Target, a DUF2267 domain-containing protein from Alphaproteobacteria: MEELISRIANAAGVDPELAQKAVGIILDFLNKEGPADQMQQVMAALPGASDLLAERAGAEAGGGGLLGAIGGMMGGGGGAMAALGELTSSGLSMGEVQSVTKELVSYAKEKAGDDVVDDVISNIPGLSQII

Starting design, an 80-residue minibinder: MRRLLREISRMIDQAAAAGLEPPIVRGLREIRDYFAQLLDEQGATPWGRRMIRMYHRFVRAVLPVARAEHRARLAARHHN

Predicted structure:
Amino acid sequence: MEELISRIANAAGVDPELAQKAVGIILDFLNKEGPADQMQQVMAALPGASDLLAERAGAEAGGGGLLGAIGGMMGGGGGAMAALGELTSSGLSMGEVQSVTKELVSYAKEKAGDDVVDDVISNIPGLSQII
Amino acid sequence: MRRLLREISRMIDQAAAAGLEPPIVRGLREIRDYFAQLLDEQGATPWGRRMIRMYHRFVRAVLPVARAEHRARLAARHHN
């Protein structure tokens, strides 16, 4: 996980703490919206990813995400808008969001394989258009 | 599509006036600006129209929540 955070921080030009927050937001979104079997394989191939999501979930219970709650109520792509809102509210530009997402996808392909990750992307409407 | 982008901007401004946190307001404007730039560069593609409509619905849902939080904060101050 620290290797991924370092790669993303360097690639997007953001500090490591922001990169880690962004990875947590993106993985949480993918885990909720992506195909369960493929995401299980991705998470298993990314050491520490499950711990990151567990840590994030604990923080959410203590001070929930306004945008996440709204996205959940909307359905139909609301999760994607909530993720974008959380990422940009954390201080990322849309260009930085795209860079982080591209690097995360690239890293996940290296660890879990192209086919698994492509299945995740193809099952989330509009994701391939953003990255 | 320009009308929807203007409505989005207006609703973000209203949410900011209602006390929505500045980092969230800034983030919402960043996304709005991205879609405005996309519309300028690519025109009203089917994907772009779908995203702008979805974002319009999202921001519309944010506004009443921001207003409710503002009212709750005012009520808490008066209770003191």
């Amino acid at each position: 996980m620290e290797e991924l955070i370092s790669r993303i921080a360097n690639a997007a030009g953001v500090d490591p703490e922001l990169a880690q927050k962004a990875v947590g937001i993106i993985l949480d979104f993918l885990n909720k919206e992506g195909p369960a079997d493929q995401m299980q394989q991705v998470m298993a191939a990314l050491p520490g990813a499950s711990d990151l999501l567990a840590e994030r979930a604990g923080a959410e219970a203590g001070g929930g995400g306004l945008l996440g709650a709204i996205g959940g109520m909307m359905g139909g792509g609301g999760g994607a808008m909530a993720a974008l809102g959380e990422l940009t509210s954390s201080g990322l530009s849309m260009g930085e969001v795209q860079s982080v997402t591209k690097e995360l996808v690239s890293y996940a392909k290296e660890k879990a394989g192209d086919d698994v990750v492509d299945d995740v992307i193809s099952n989330i409407p509009g994701l391939s258009q953003i990255i | 599509m320009r009308r929807l982008l203007r409505e989005i901007s207006r609703m973000i401004d209203q949410a900011a006036a209602a006390g929505l946190e500045p980092p969230i307001v800034r983030g919402l404007r960043e996304i709005r600006d991205y879609f405005a730039q996309l519309l300028d560069e690519q025109g009203a593609t089917p994907w772009g129209r779908r995203m702008i409509r979805m974002y319009h619905r999202f921001v519309r849902a944010v506004l009443p929540v921001a207003r409710a939080e503002h009212r709750a904060r005012l009520a808490a101050r008066h209770h003191n």

The site was mostly helical. Target residues L66, L67, I70, M74 and M81 formed a hydrophobic surface facing the binder's third helix, while L84, T88, S93 and M94 met its second helix. Target Q129 and I130 touched the early part of the third helix.

Every structure and outcome here reflects a model prediction, not an experiment. Each variant was compared with its parent, the best design up to that point.

## Variant 1: I24N and E30F

In the second helix, binder I24 rested against target L67, while binder E30 touched T88 and S93 and hydrogen-bonded to the M94 backbone. Note on I24N with E30F: predicted binding went down. No reliable bound arrangement emerged, and the pair was dropped. Losing a hydrophobic contact or a hydrogen-bonding side chain could each have been responsible.

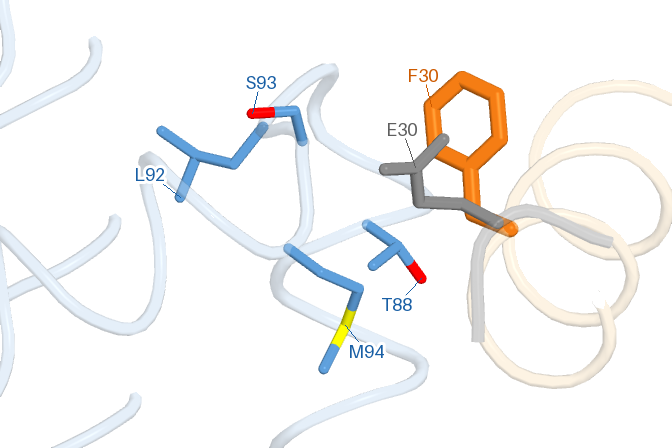
E30F beside target T88, S93 and M94, with the old side chain gray, the new one orange and target residues blue. These views use one predicted model apiece and draw its polar contacts as dashes; some don't hold up in repeat predictions, and the text doesn't count them.

## Variant 2: P23R and W47E

Binder P23 grazed target S89, and binder W47 lay against Q129 and I130. P23R with W47E on the target: a probable wash. R23 still grazed S89, and E47 kept Q129 but lost I130, suggesting that the tryptophan's extra reach mattered little. The parent was kept.

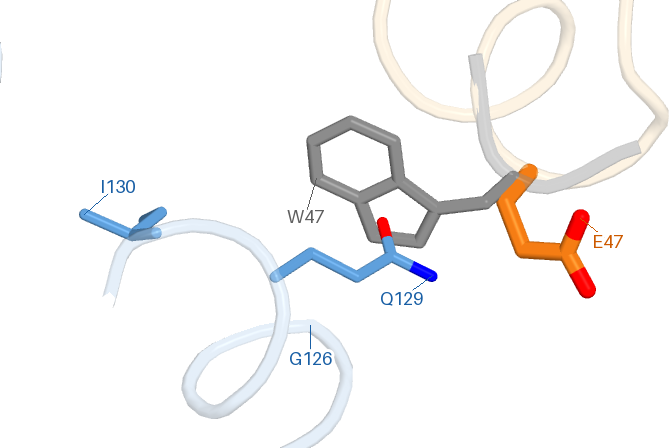
W47E with target G126, Q129 and I130.

## Variant 3: Y34W and E69R

Binder Y34, in the second helix, packed against target M94, and binder E69, in the third, brushed L66. Two changes were made, Y34W and E69R, and the predicted outcome for binding was an improvement. Both new residues kept the same partners. A broader ring may have covered the methionine better, or the charge reversal may have helped; neither was tested alone. This variant became the parent.

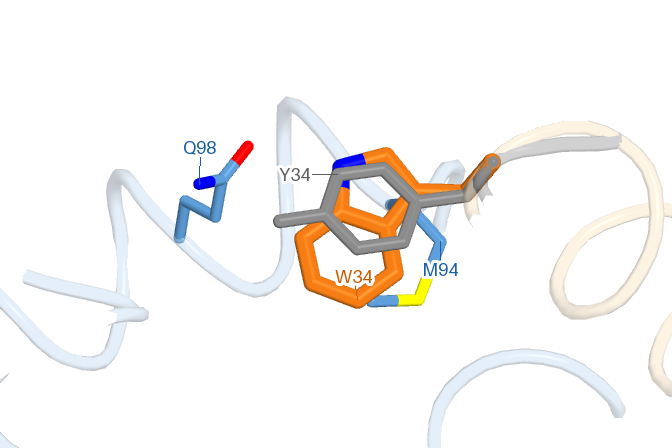
Y34W with target M94 and Q98.

## Variant 4: W34R

Arginine replaced the binder tryptophan lying on target M94. W34R weakened predicted binding and was discarded. R34 touched T88 and M94 and hydrogen-bonded to the T88 and L92 backbones, but the binder shifted. Its F35 gained target L84 and M94, and its L38 gained M94, while its I24 lost L67, G27 lost its hydrogen bond to T88, and E30 stopped packing there. The new contacts apparently did not repay the loss of the original fit.

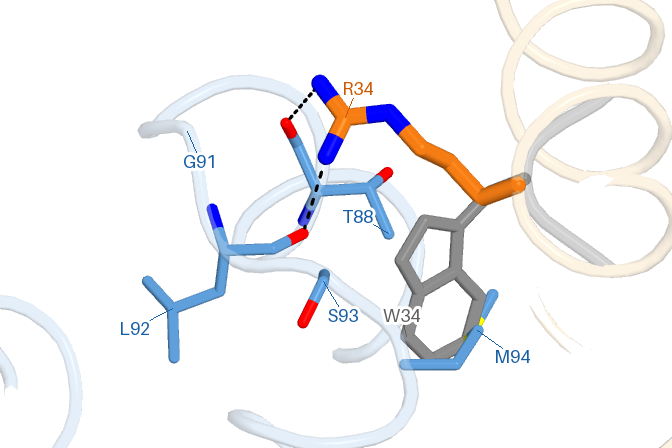
W34R near target T88, L92 and M94, with the old binder laid onto the new pose.

## Variant 5: M54P

Binder M54, in the third helix, lay across target G76, G77 and M81. With M54P, predicted binding went down, so methionine stayed. P54 only skimmed target M74, G76 and M81. Proline has little reach and lacks the backbone hydrogen used in helical bonding, so it probably cost both packing and helix stability.

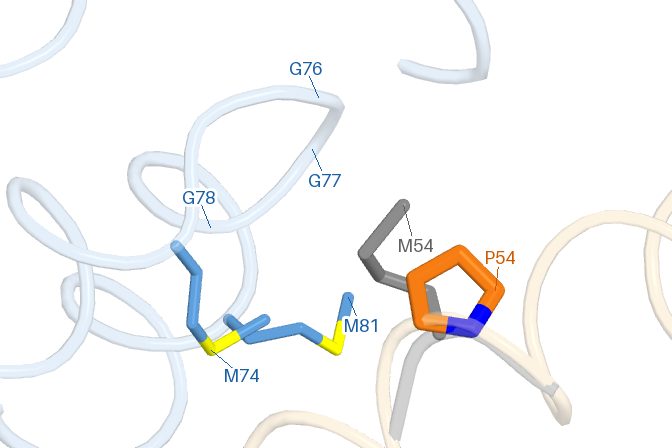
M54P with target M74, G76, G77 and M81.

## Variant 6: G27T

The backbone of binder G27, in the second helix, hydrogen-bonded to target T88. G27T on the target: a probable impairment, and a large one. The binder could no longer be placed with confidence. Glycine lets helices approach closely, and a branched side chain likely obstructed that approach. G27 was retained.

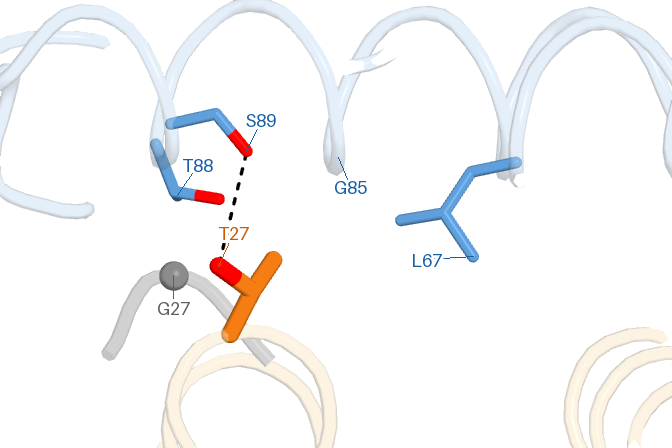
G27T with target L67, G85, T88 and S89.

## Variant 7: E7R and W34Y

Binder E7, in the first helix, had no steady partner on the target, and binder W34 covered M94. The changes were E7R and the reversion W34Y, and computed binding was about the same. Y34 still met M94, although binder M54 lost target G76. Either ring seemed adequate, which cast doubt on tryptophan as the source of the gain in variant 3, unless E7R masked a difference. The parent kept E7 and W34.

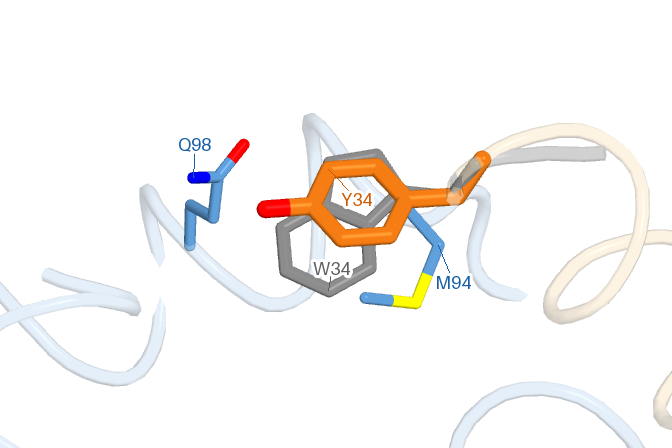
W34Y with target M94 and Q98.

## Variant 8: P64R

Binder P64 sat within the third helix, with no lasting target contact. P64R improved predicted binding and was carried forward. R64 made no lasting contact either, so the interface did not explain the gain. Removing a proline may have steadied the helix that presented binder F58, V62 and V65 to the target.

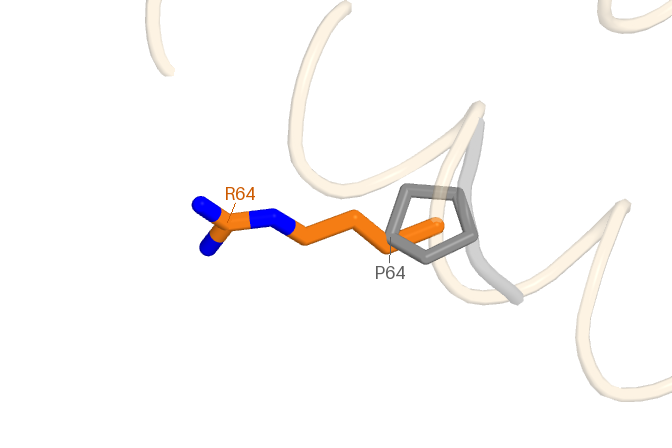
P64R, with no target residue close enough to be drawn.

## Variant 9: F58L

Binder F58 reached from the third helix to target L67, I70, G71, M74, M81 and A82. Note on F58L: modelled binding went down. Leucine kept only I70, M74 and M81. Elsewhere, binder F35 gained M81, M54 gained G78, and R57 hydrogen-bonded to the target M74 backbone. Those additions apparently could not replace an aromatic ring filling this broad hydrophobic patch, and F58 stayed.

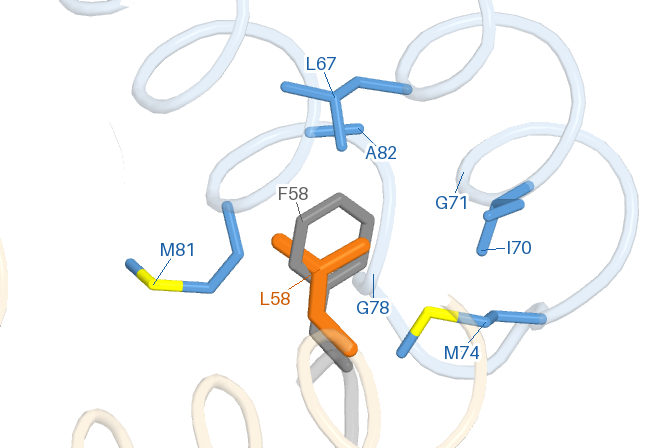
F58L among target L67, I70, M74, M81 and A82.

## Variant 10: V62F

One turn along the helix, binder V62 touched target I70. V62F was a probable impairment, by a wide margin, and was dropped. F62 reached target L66, L67 and I70; binder A61 gained I70 and M54 gained M74, but binder V65 lost I70. The ring probably crowded a place already well filled by valine. More contacts did not mean a better fit.

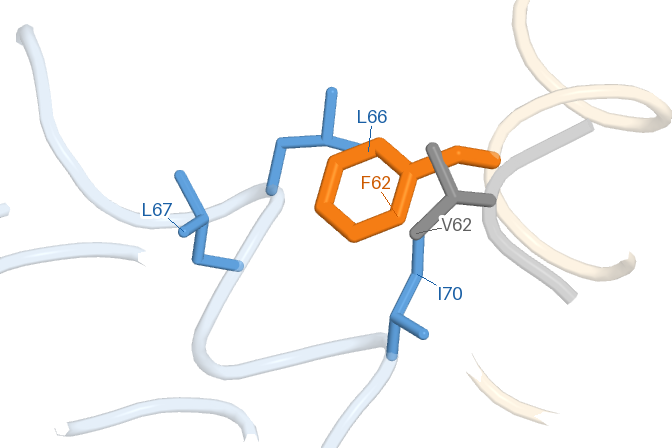
V62F with target L66, L67 and I70.

## Variant 11: I31A

Binder I31, in the second helix, nestled against target L84 and T88. The change was I31A, and the predicted outcome for binding was a decline. A31 kept L84 but lost T88, while binder F35 picked up L84. The shorter side chain likely left the interface underfilled. The parent was unchanged.

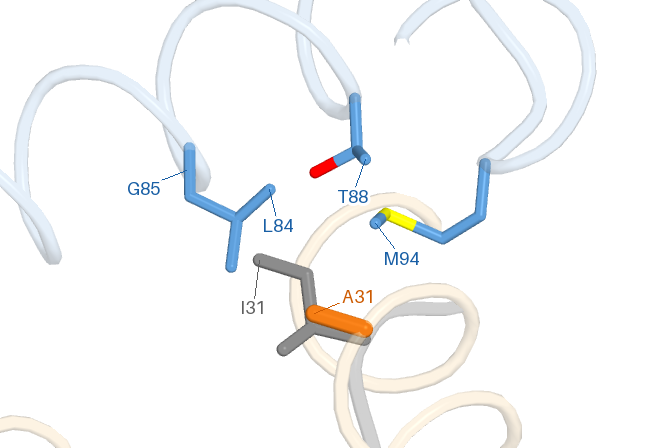
I31A with target L84, G85, T88 and M94.

## Variant 12: P23E

Binder P23, early in the second helix, lightly touched target S89. P23E had no appreciable effect on predicted binding and was not adopted. E23 made the same glancing contact. Together with the arginine in variant 2, this suggested a rim position indifferent to charge.

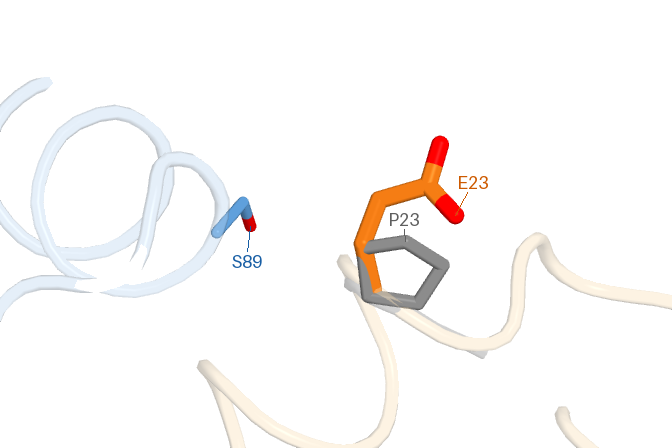
P23E beside target S89.

## Variant 13: M1S

Binder M1 lay in the N-terminal loop and held no steady contact with the target. With M1S, predicted binding went up, and this variant became the parent. S1 also had no steady partner, so the contacts offered no explanation.

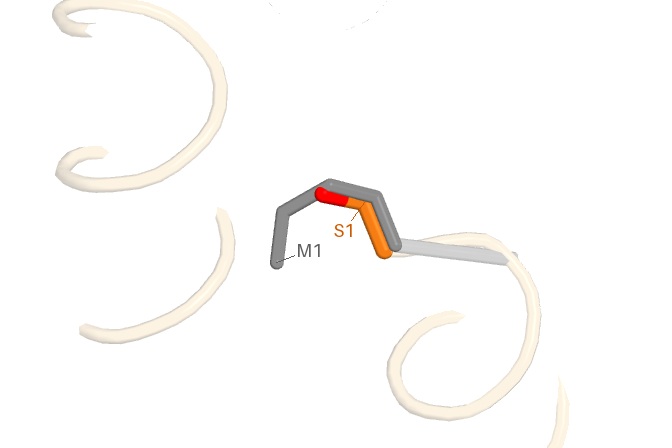
M1S, with no target residue near enough to show.

## Variant 14: G27N

Asparagine replaced binder G27, whose backbone bonded to target T88. G27N on the target: a probable severe impairment. As with threonine, no dependable pose was found, and the mutation was rejected. Both side chains can form hydrogen bonds, yet neither substituted for glycine, which pointed to a lack of room.

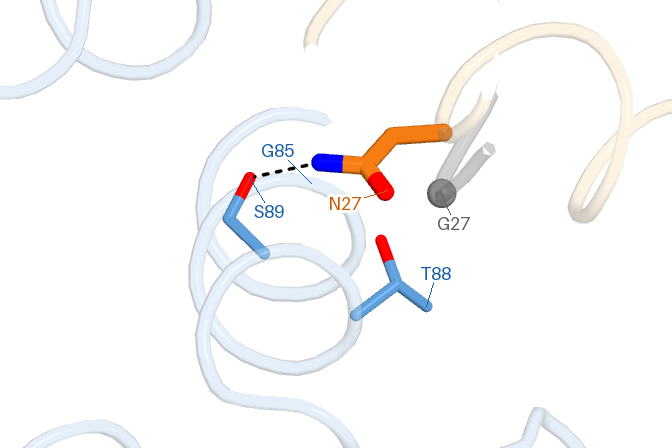
G27N with target G85, T88 and S89.

## Variant 15: E7A

Binder E7, in the first helix, made no persistent target contact. It was changed to alanine, and the expected outcome for binding was essentially no change. A7 found no partner either, consistent with a position whose charge mattered little. The parent stood.

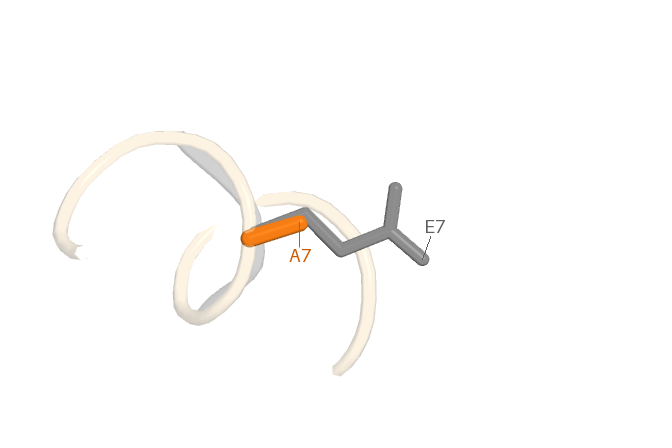
E7A, with no target residue within drawing range.

## Variant 16: H70E

Binder H70 lay late in the third helix, without a regular target partner. H70E left computed binding about where it was and was not kept. E70 likewise had no partner, so the added negative charge probably sat too far from the site to matter.

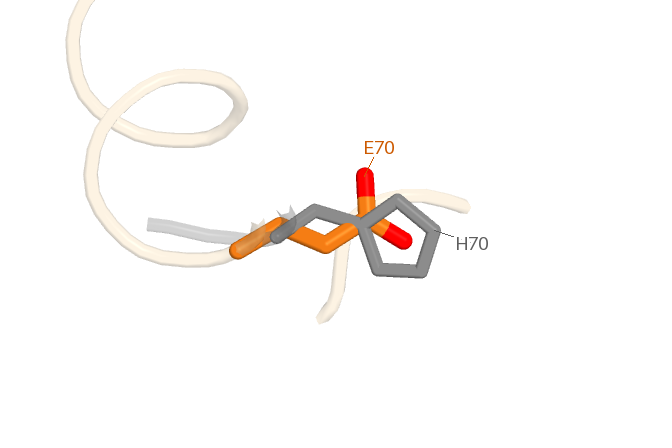
H70E, with no target residue close enough to appear.

## Variant 17: D33G

Binder D33 belonged to the second helix but did not steadily engage the target. Note on D33G: predicted binding stayed put. G33 was also unengaged. Glycine tends to loosen helices, but any such cost did not show here. The parent retained aspartate.

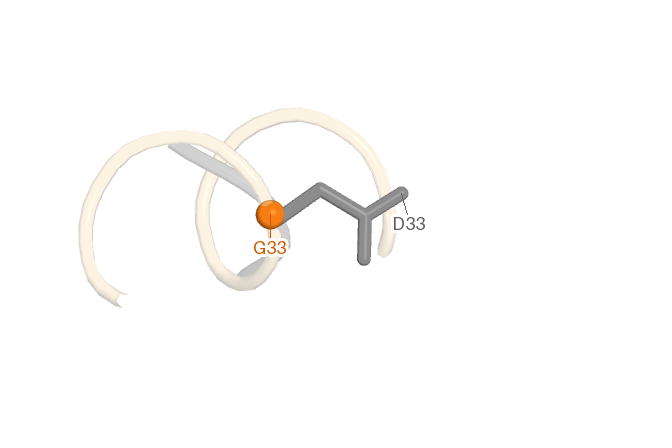
D33G, with no target residue near enough to be drawn.

## Variant 18: W47A

In this parent, binder W47 lay against target G126 and Q129 and hydrogen-bonded to Q129. W47A on the target: a probable wash. A47 scarcely reached Q129, while binder M51 gained contact with it. M51 may have compensated, but the similar result with glutamate in variant 2 suggested that this patch contributed little. The mutation was not carried forward.

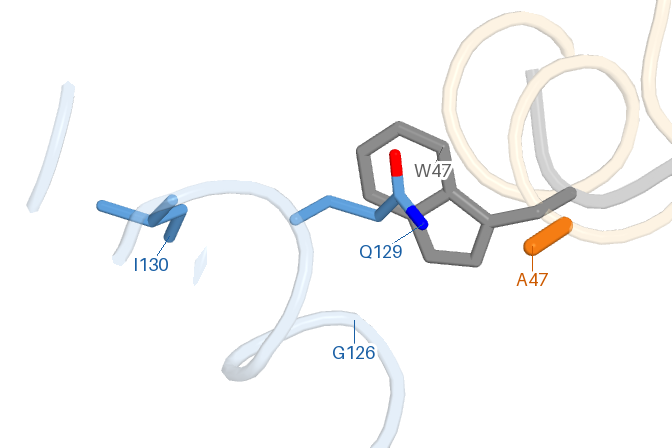
W47A with target G126, Q129 and I130.

## Variant 19: M54W

Binder M54 rested on target G77 and M81. The change was M54W, and the predicted outcome for binding was a steep decline. W54 touched target M74, G77 and G78 but lost M81. The rigid ring probably could not settle where flexible methionine had. Proline had also loosened the M81 contact, so both results suggested a need for that packing. M54 stayed.

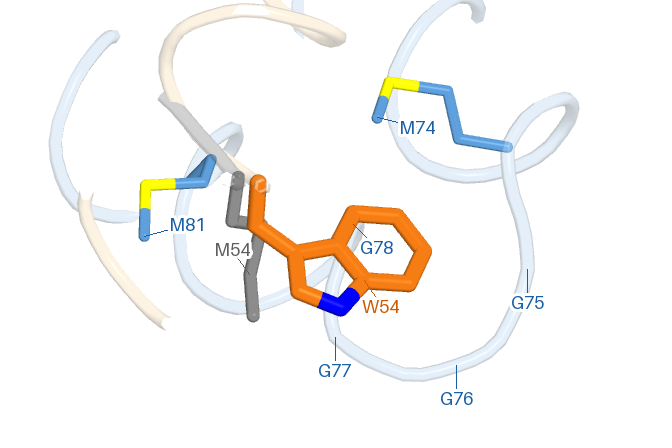
M54W with target M74, G77, G78 and M81.

## The final design

The best design overall was variant 13: SRRLLREISRMIDQAAAAGLEPPIVRGLREIRDWFAQLLDEQGATPWGRRMIRMYHRFVRAVLRVARARHRARLAARHHN

It carried M1S, Y34W, P64R and E69R. Its predicted binding was far better than that of the starting design, and its interface was modelled with confidence. The contacts had changed little, so some of the gain may have been indirect.

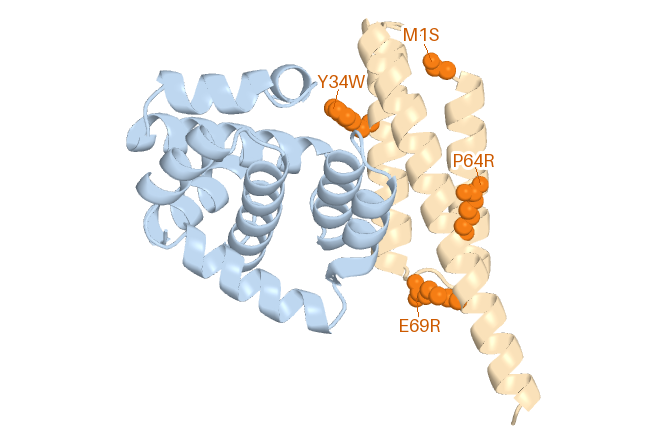
The final complex, with the target pale blue, the binder pale orange and side chains that differ from the start as orange spheres.

## What the target wanted

On the binder's second helix, the predictions favored glycine at 27 for a close backbone approach to target T88, a hydrophobic side chain of isoleucine's size at 31 against L84 and T88, and an aromatic ring at 34 over M94. They also favored keeping binder I24 on target L67 and binder E30 bonded to the M94 backbone, although these were only mutated together.

On the third helix, they favored flexible methionine at 54 against target M81, phenylalanine at 58 across the hydrophobic patch, and compact valine at 62 against I70. Binder Y55, R57 and V65 also lined the interface but were never varied. Arginine was preferred to proline at 64, possibly for the helix's sake, while binder positions 7, 23, 33, 47 and 70 tolerated the substitutions tried.

The predictions argued against adding a side chain at binder position 27, placing bulky rings at 54 or 62, shrinking 31 or 58, and introducing proline at 54 or arginine at 34. Overall, they favored intact helices bearing hydrophobic side chains sized to the space the target offered.